# Walking a Nanobody Toward Immunity Protein 22

The target is Immunity protein 22 from Flavobacteriaceae, and the binder is a nanobody. Residues are numbered sequentially along each chain.

Target sequence: MNYNWDNINWIFKPDGSLRDIYIQETSLTDWEKVIDILNSEYNVSYFSENKINKKEVFEYLQDETGEIECKAVSININNVYINCHFFSIEQIEFDIDPREVNSVLEVDTILSFMTTLSSKLKKEIILTEESDENFPLIKINVDEKIFTIVTEKEANDYYSEM

Starting nanobody sequence: EVQLVESGGGTVQPGGSLRLSCEVSGTNISNYNFGWDRQAPGKQRELVATILPNGTTVYADSVKGRFAISRDKDKNTVYLEMNNLKPEDTAVYYCDVFGFGFGTEPSYFSWGQGTQVTVSS

The two are predicted to dock like this:
């Protein structure tokens, strides 16, 4: 059985926190692919521009001094805003605001974004509660044909034992 | 029971074109991913094109720019337009549908019988 609004909306109920999207164990090569995809296929905002400066991002990602600053990228897909953060070479992170997810249409947008990246990078991509990268609520790996959503009961059981 | 029936295969010369069709029956499927895999003799099965619920398409590098996947939701049918065909495109092509599993349920995945495409002079 596939998702519908009734069985997936609990993931996106507003609770004052964001939802995070992660790709783990990444490299600069993976980052380059993602930036190229974002620039070529999506509507992005980077500072005051509509294109990510790949050189600036790579300098920031490789800066160990903490003195270089880089701002997040905002991706707008049909008024769903997905923000990309350049925190680490080894992890690609996005977030979304659950207040923007009010129907299956916004869910389709988010899951299609995740599926596109999984397919292009040949890697798993997950959606989680804010900062909870160790517990996927949604897991997508196109190459392995893995498309899973935890049940609300499983999530409640996990969080009650934390 | 969901069934996927591919059609439109055949033999063409290099540089030729074909259009594959995949009719879905047995239920009205919403919010599923559809794709086309291919398998040549002695080779591994390869996903060549995918269409996502929001209409986004994703292609393998080997077919990008030559193949186009599309979907007609009213007819519950998925298409693969193949242009500028090459001998290395020779394979059995399978239509796939896949969606999410919940908890311990595996990911939903189903495919058809396949249709042969042969590109030869």
């Amino acid at each position: 059985m596939n998702y519908n609004w009734d069985n997936i909306n609990w993931i996106f109920k507003p609770d004052g926190s964001l939802r995070d999207i992660y790709i783990q164990e990444t490299s600069l090569t993976d980052w380059e692919k993602v930036i190229d995809i974002l620039n070529s296929e999506y509507n992005v905002s980077y500072f005051s521009e509509n294109k990510i400066n790949k050189k600036e991002v790579f300098e920031y990602l490789q800066d160990e001094t903490g003195e270089i600053e880089c701002k997040a990228v905002s991706i707008n897909i049909n008024n769903v805003y997905i923000n990309c953060h350049f925190f680490s070479i080894e992890q690609i992170e996005f977030d979304i605001d659950p207040r923007e997810v009010n129907s299956v249409l916004e869910v389709d947008t988010i899951l299609s974004f995740m599926t596109t990246l999984s397919s292009k990078l040949k890697k798993e991509i997950i959606l989680t509660e804010e900062s909870d990268e160790n517990f996927p609520l949604i897991k997508i790996n196109v190459d392995e044909k893995i498309f899973t959503i935890v049940t609300e009961k499983e999530a409640n059981d996990y969080y009650s034992e934390m | 029971e969901v069934q996927l029936v591919e059609s439109g295969g055949g033999t063409v010369q290099p540089g030729g074109s074909l259009r594959l069709s995949c009719e879905v029956s047995g239920t009205n499927i919403s919010n599923y991913n559809f794709g086309w895999d291919r398998q040549a003799p002695g080779k591994q099965r390869e996903l060549v094109a995918t269409i996502l619920p929001n209409g986004t398409t994703v292609y393998a590098d080997s077919v990008k720019g030559r193949f186009a996947i599309s979907r007609d939701k009213d007819k519950n049918t998925v298409y693969l337009e193949m242009n500028n065909l090459k001998p290395e495109d020779t394979a059995v092509y399978y239509c796939d549908v896949f969606g999410f599993g919940f908890g311990t349920e595996p990911s939903y995945f189903s495919w058809g019988q396949g249709t042969q495409v042969t590109v030869s002079s």

Both the structures and the binding outcomes described here are computed from modelled complexes of the two proteins; none has been measured.

## Step 1: F109G

This change in CDR3, the binder's longest loop, scores below the starting design, which remains the incumbent. F109 lies against the target's K145, while G109 has no steady contact with the target. Glycine has no side chain, so the likely loss is the hydrophobic cover F109 gave to the long carbon chain of that lysine.

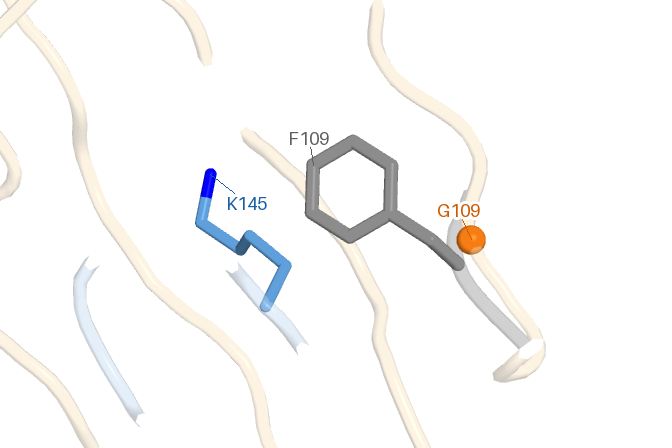
The F109G change, with the old side chain in gray, the new residue in orange and the target's K145 in blue. Dashes in these pictures mark polar contacts in a single prediction; a bond that most other predictions lack is treated as absent in the text.

## Step 2: S107N

Predicted affinity stays about level when this CDR3 serine becomes asparagine, and the incumbent is kept. S107 hydrogen-bonds to the backbone of the target's K145 and F147 and touches the F147 side chain. N107 keeps all of this and adds contact with the target's I146. Both side chains are small and polar, which probably explains why one can stand in for the other.

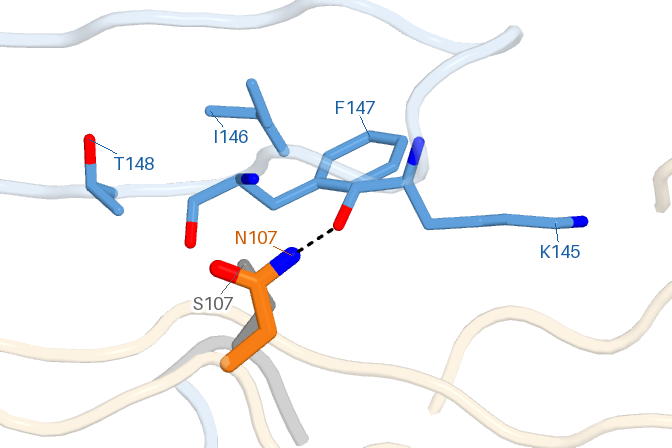
The S107N change beside the target's K145, I146, F147 and T148.

## Step 3: F100W

Here the modified design is expected to be a stronger binder than the incumbent, and it takes over that role. F100, in the middle of CDR3, is already surrounded by the target's Y3, L111, I138, I140, F147, T148 and I149. W100 keeps every one of those neighbours, adds packing on N2, and gains a backbone pairing with M1. A larger aromatic surface in a mostly hydrophobic site is a plausible reason for the gain.

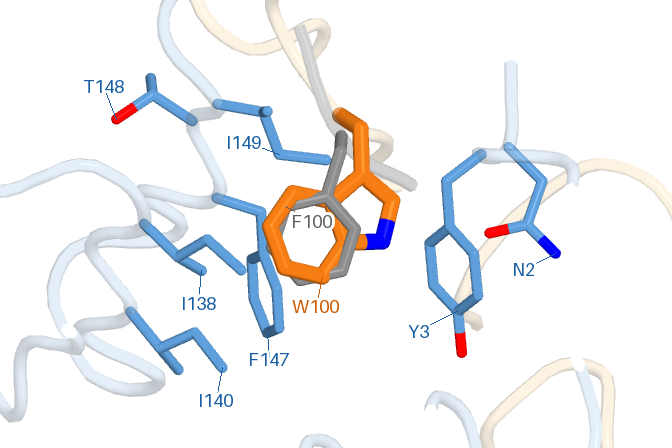
The F100W change among the target's N2, Y3, I138, I140, F147, T148 and I149.

## Step 4: G103L

Leucine at this CDR3 position scores about the same as the incumbent, so G103 stays. The glycine pairs backbone to backbone with the target's I149. L103 gives up that pairing, and instead touches the target's V150, E154, Y158 and Y159 and forms a backbone hydrogen bond to E154. The new hydrophobic contact may roughly pay for the lost pairing.

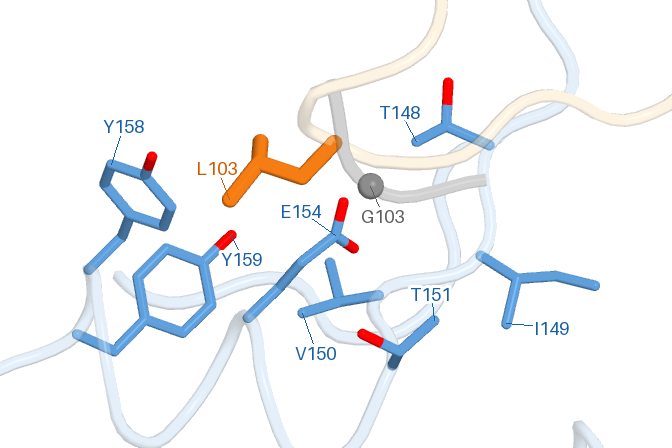
The G103L change near the target's T148, I149, V150, T151, E154, Y158 and Y159.

## Step 5: F102W

Predicted affinity rises with this CDR3 change, and the design carrying both W100 and W102 becomes the incumbent. F102 rests on the target's N2, Y3, N7 and I149; W102 keeps the last three and lets go of N2. Nearby, the binder's Y32 loses its contacts with M1, while L47 gains one with V142 and V58 one with T115. The count of contacts hardly favours either design, but tryptophan's larger aromatic face may use the remaining ones better.

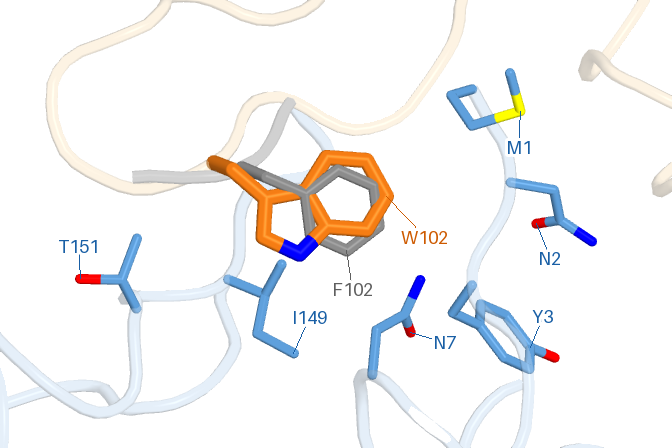
The F102W change beside the target's M1, N2, Y3, N7, I149 and T151.

## Step 6: T50Y + P53H + D96W + G103W

With these four changes together, the design is expected to be a far weaker binder, and the incumbent stands. In CDR2, Y50 packs on the target's S119 and V142, and H53 trades contact with N2 for a hydrogen bond to Y3. In CDR3, W103 swaps its pairing with I149 for contacts with F135, V150, E154 and Y158. W96 still touches K145, but the salt bridge D96 made there is gone. Losing a negative charge opposite a lysine may well be costly, though the step cannot separate the four changes.

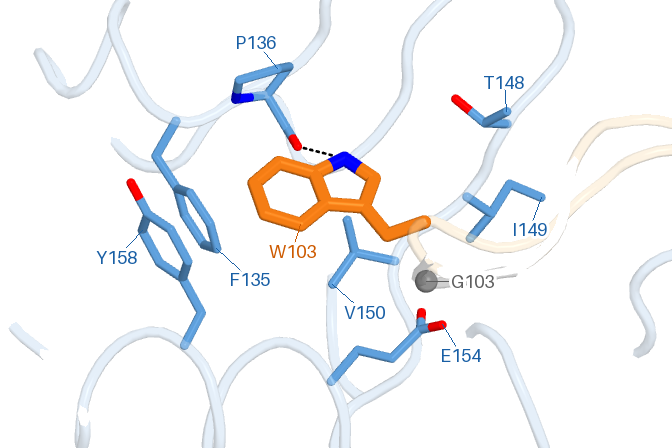
The G103W change from this group, near the target's F135, P136, T148, I149, V150, E154 and Y158.

## Step 7: W102I

Swapping the CDR3 tryptophan for isoleucine scores below the incumbent, so W102 is retained. W102 lies against the target's Y3, N7 and I149; I102 loses all three and touches only M1. Isoleucine is smaller and not aromatic, and probably cannot cover the same surface. Some CDR2 contacts slip as well, including P53 with N2 and N54 with D108.

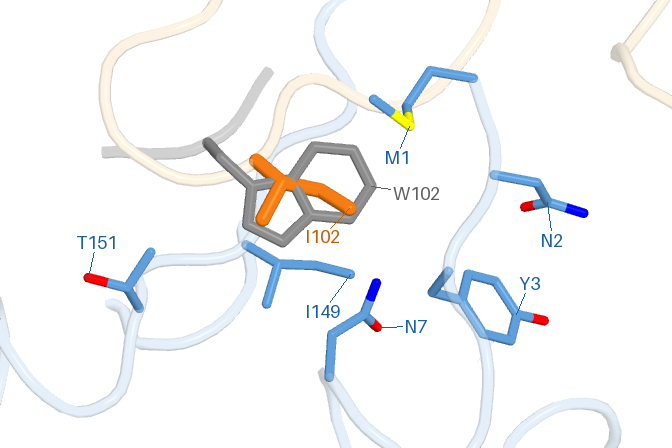
The W102I change beside the target's M1, N2, Y3, N7, I149 and T151.

## Step 8: Y32D + P53I + W100E + F109W

Predicted affinity falls for this group of four, and the incumbent carries on. The most visible shift is in CDR3: W100 loses its broad hydrophobic surroundings, and E100 keeps only M1, N2, Y3 and F147 as partners. A charged side chain suits such a site poorly, which is a likely contributor. D32, in CDR1, has no steady contact, I53 has only a weak one with N2, and W109 stays on K145. No single change can be given the blame.

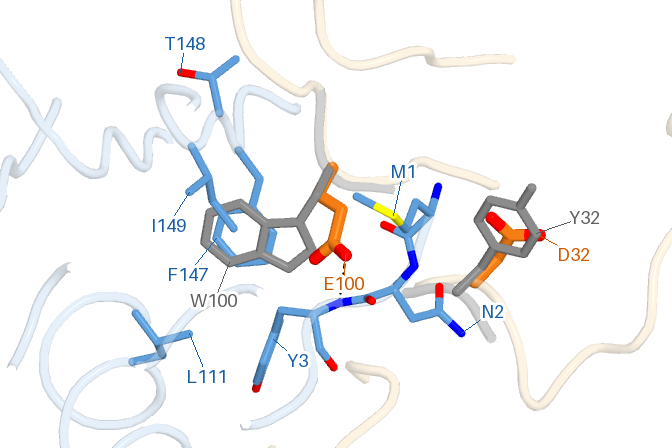
The W100E and Y32D changes near the target's M1, N2, Y3, L111, F147, T148 and I149.

## Step 9: T104Y

Tyrosine here, late in CDR3, leaves the predicted affinity about where it was, and the incumbent keeps T104. The threonine makes a backbone hydrogen bond to the target's E154. Y104 loses that bond but lays its larger side chain against the same glutamate. One modest contact seems to replace another.

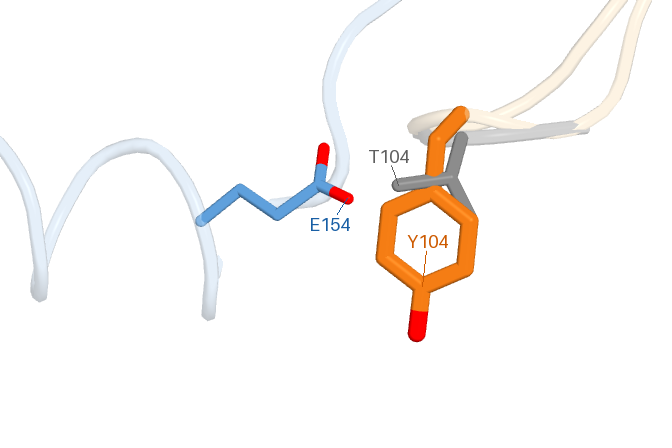
The T104Y change beside the target's E154.

## Step 10: G103R

Arginine at CDR3 position 103 is expected to make a weaker binder, and G103 remains. On paper it gains a good deal: the backbone pairing with the target's I149 survives, a salt bridge to E154 appears, and F135 and V150 are touched. Meanwhile the neighbouring W102 drops Y3 for T151, and W100 exchanges its hydrogen bond to N2 for a backbone pairing with M1. The disturbed tryptophans may matter, but the contacts do not settle it.

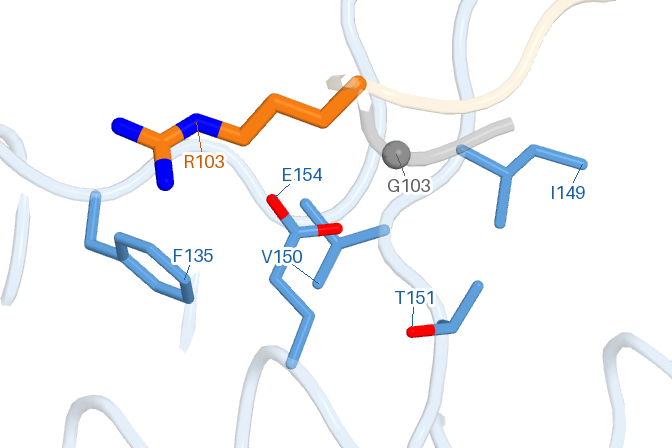
The G103R change near the target's F135, I149, V150, T151 and E154.

## Step 11: G103N

Asparagine at the same position also scores below the incumbent, which is unchanged. N103 keeps the backbone pairing with the target's I149 and adds contact with E154, and nothing else shifts. The contacts therefore offer no explanation for the drop.

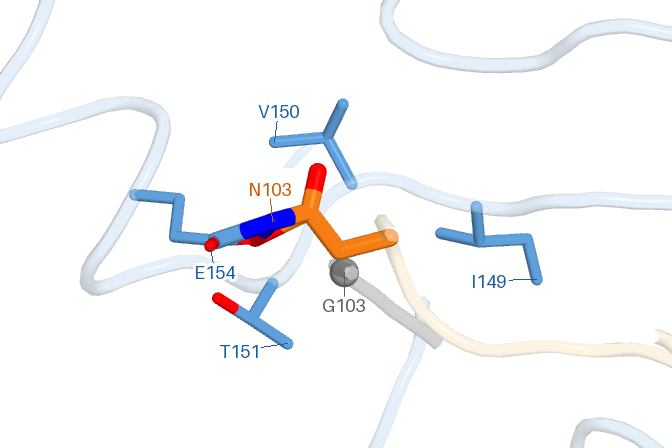
The G103N change beside the target's I149, V150, T151 and E154.

## Step 12: G103H

Predicted affinity falls with histidine too, so glycine stays in the incumbent. H103 holds the pairing with the target's I149 and touches V150 and E154. As with arginine, W102 moves from Y3 to T151 and W100 swaps N2 for M1. The losses at W102 could be part of the cost, although this remains a guess.

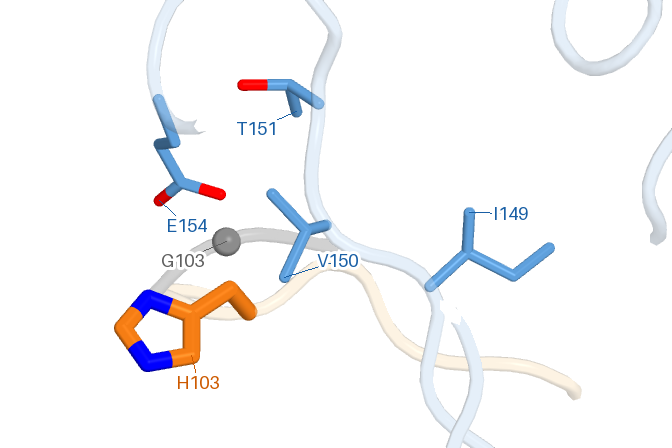
The G103H change beside the target's I149, V150, T151 and E154.

## Step 13: P53V + G99A + S107N + F109L

This combination scores above the incumbent and replaces it. The contacts move little. V53, in CDR2, still packs on the target's N2; in CDR3, A99 stays at the edge of F147, and L109 still covers K145. N107 hydrogen-bonds to the backbone of both K145 and F147, where S107 in the incumbent reached only F147. That extra polar contact may help, but S107N alone was about neutral in an earlier background, so the gain belongs to the group.

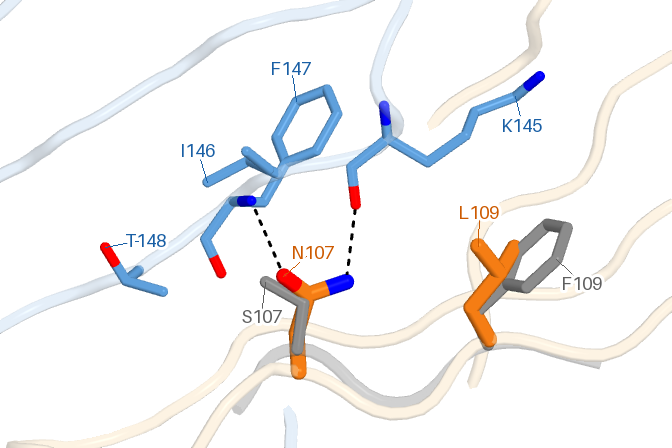
The S107N and F109L changes beside the target's K145, I146, F147 and T148.

## Step 14: G103I

Isoleucine at position 103 is expected to be a weaker binder than the new incumbent, which keeps its glycine. I103 packs on the target's V150 but loses the backbone pairing with I149. Around it, W102 loses its contacts with M1 and Y3, and N107 loses its hydrogen bond to F147. The small hydrophobic gain probably does not cover these losses.

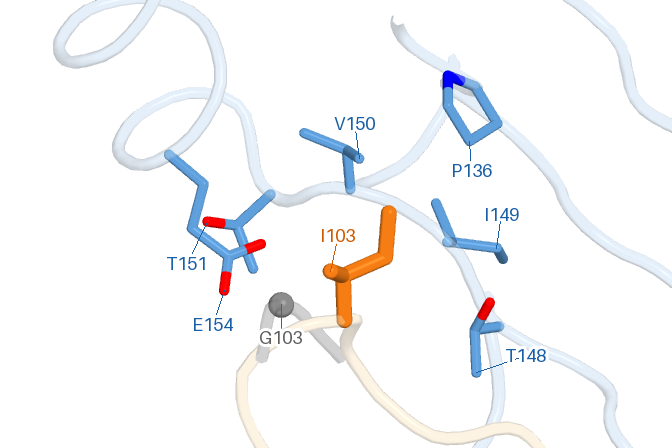
The G103I change near the target's P136, T148, I149, V150, T151 and E154.

## Step 15: D96S + F98L + G101P + G103V

Predicted affinity falls a long way with these four CDR3 changes, and the incumbent stays. The model does not place the altered loop reliably, so its new contacts cannot be read. What is at stake is clear from the incumbent: D96's salt bridge with the target's K145, F98's packing on K145 and F147, and the backbone pairings of G101 and G103. Proline lacks the backbone N–H that such pairing often uses, so G101P may contribute, but the changes were not tested apart.

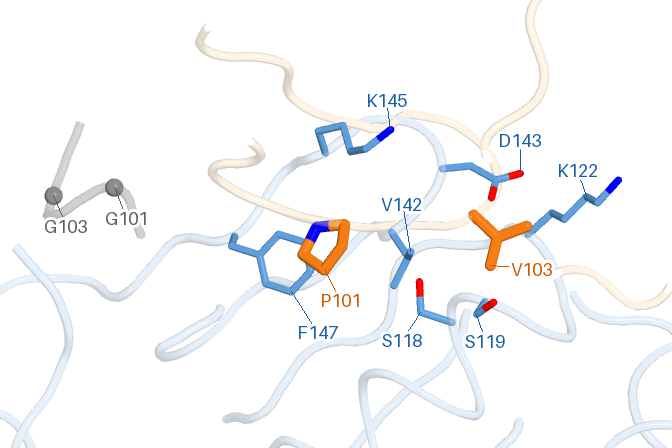
The G103V and G101P changes laid onto the earlier design's pose, near the target's S118, S119, K122, V142, D143, K145 and F147.

## Step 16: V53I

Isoleucine in place of this CDR2 valine scores about level with the incumbent, and V53 is kept. Either side chain packs on the target's N2. The two are so alike in size and hydrophobic character that a similar result is unsurprising.

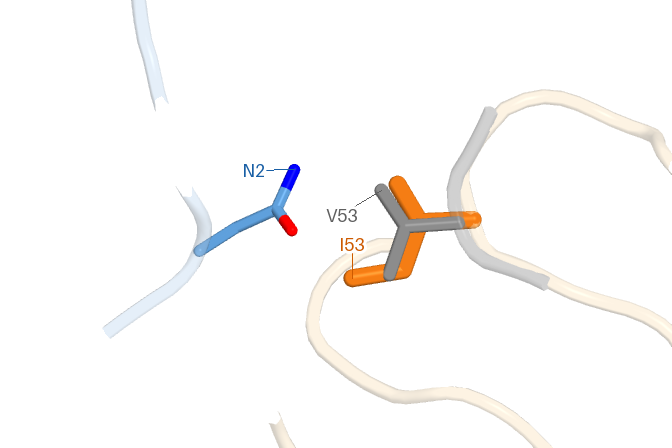
The V53I change beside the target's N2.

## Step 17: Y59W

This change at the end of CDR2 makes no clear difference to predicted affinity, so the incumbent keeps Y59. The tyrosine only grazes the target's S119, and W59 only grazes S119 and K120. A larger aromatic ring probably gains little where there is so little surface to meet.

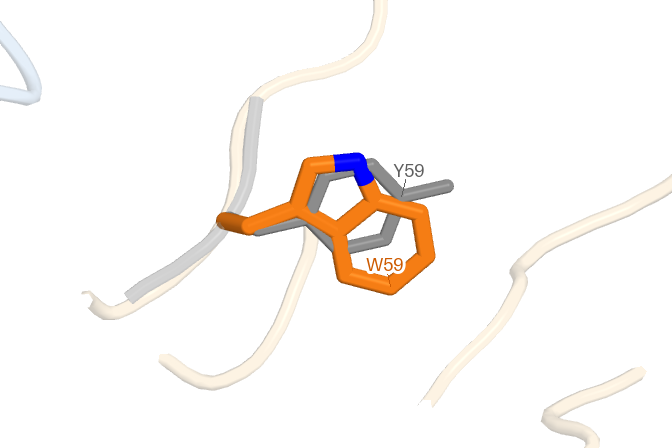
The Y59W change, with no target residue close enough to be drawn.

## The final design

The best design overall is the one from step 13, carrying P53V, G99A, F100W, F102W, S107N and F109L. It is predicted to be a far stronger binder than the starting nanobody.

Final nanobody sequence: EVQLVESGGGTVQPGGSLRLSCEVSGTNISNYNFGWDRQAPGKQRELVATILVNGTTVYADSVKGRFAISRDKDKNTVYLEMNNLKPEDTAVYYCDVFAWGWGTEPNYLSWGQGTQVTVSS

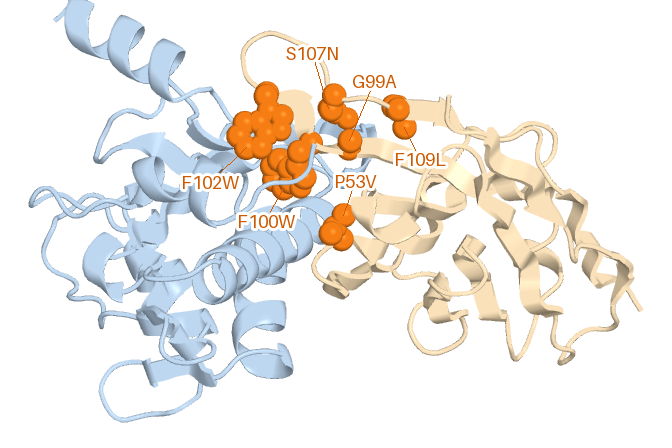
The whole final complex, with the target in pale blue, the binder in pale orange and the side chains that differ from the start as orange spheres.

## What this target wants from a binder

The predictions favor a CDR3 that carries most of the interface. At position 100, a large aromatic side chain suits the hydrophobic site formed by the target's Y3, L111, I138, I140, F147 and I149; tryptophan beat phenylalanine, and glutamate appeared only in a losing group. Position 102 also favors tryptophan, over both phenylalanine and isoleucine.

Position 103 is best left as glycine. Leucine was level in an earlier background, but arginine, asparagine, histidine and isoleucine all fell short, even when new contacts appeared. Added contacts are not proof of added affinity.

Around the target's K145, an acid at position 96 and a hydrophobic side chain at 109 look sensible. Removing the bulk at 109 hurt, and leucine there belongs to a winning group; D96 was replaced only within groups that did far worse, so its own weight is uncertain. Position 107 wants a small polar residue, serine or asparagine, that can reach the target's backbone.

Positions 53, 59 and 104 look more forgiving: valine and isoleucine are interchangeable at 53, and larger aromatics at 59 and 104 brought no gain. What to avoid is charge in the hydrophobic site, bulk at 103, and, more tentatively, several changes at once to the CDR3 residues that hold the loop against the target.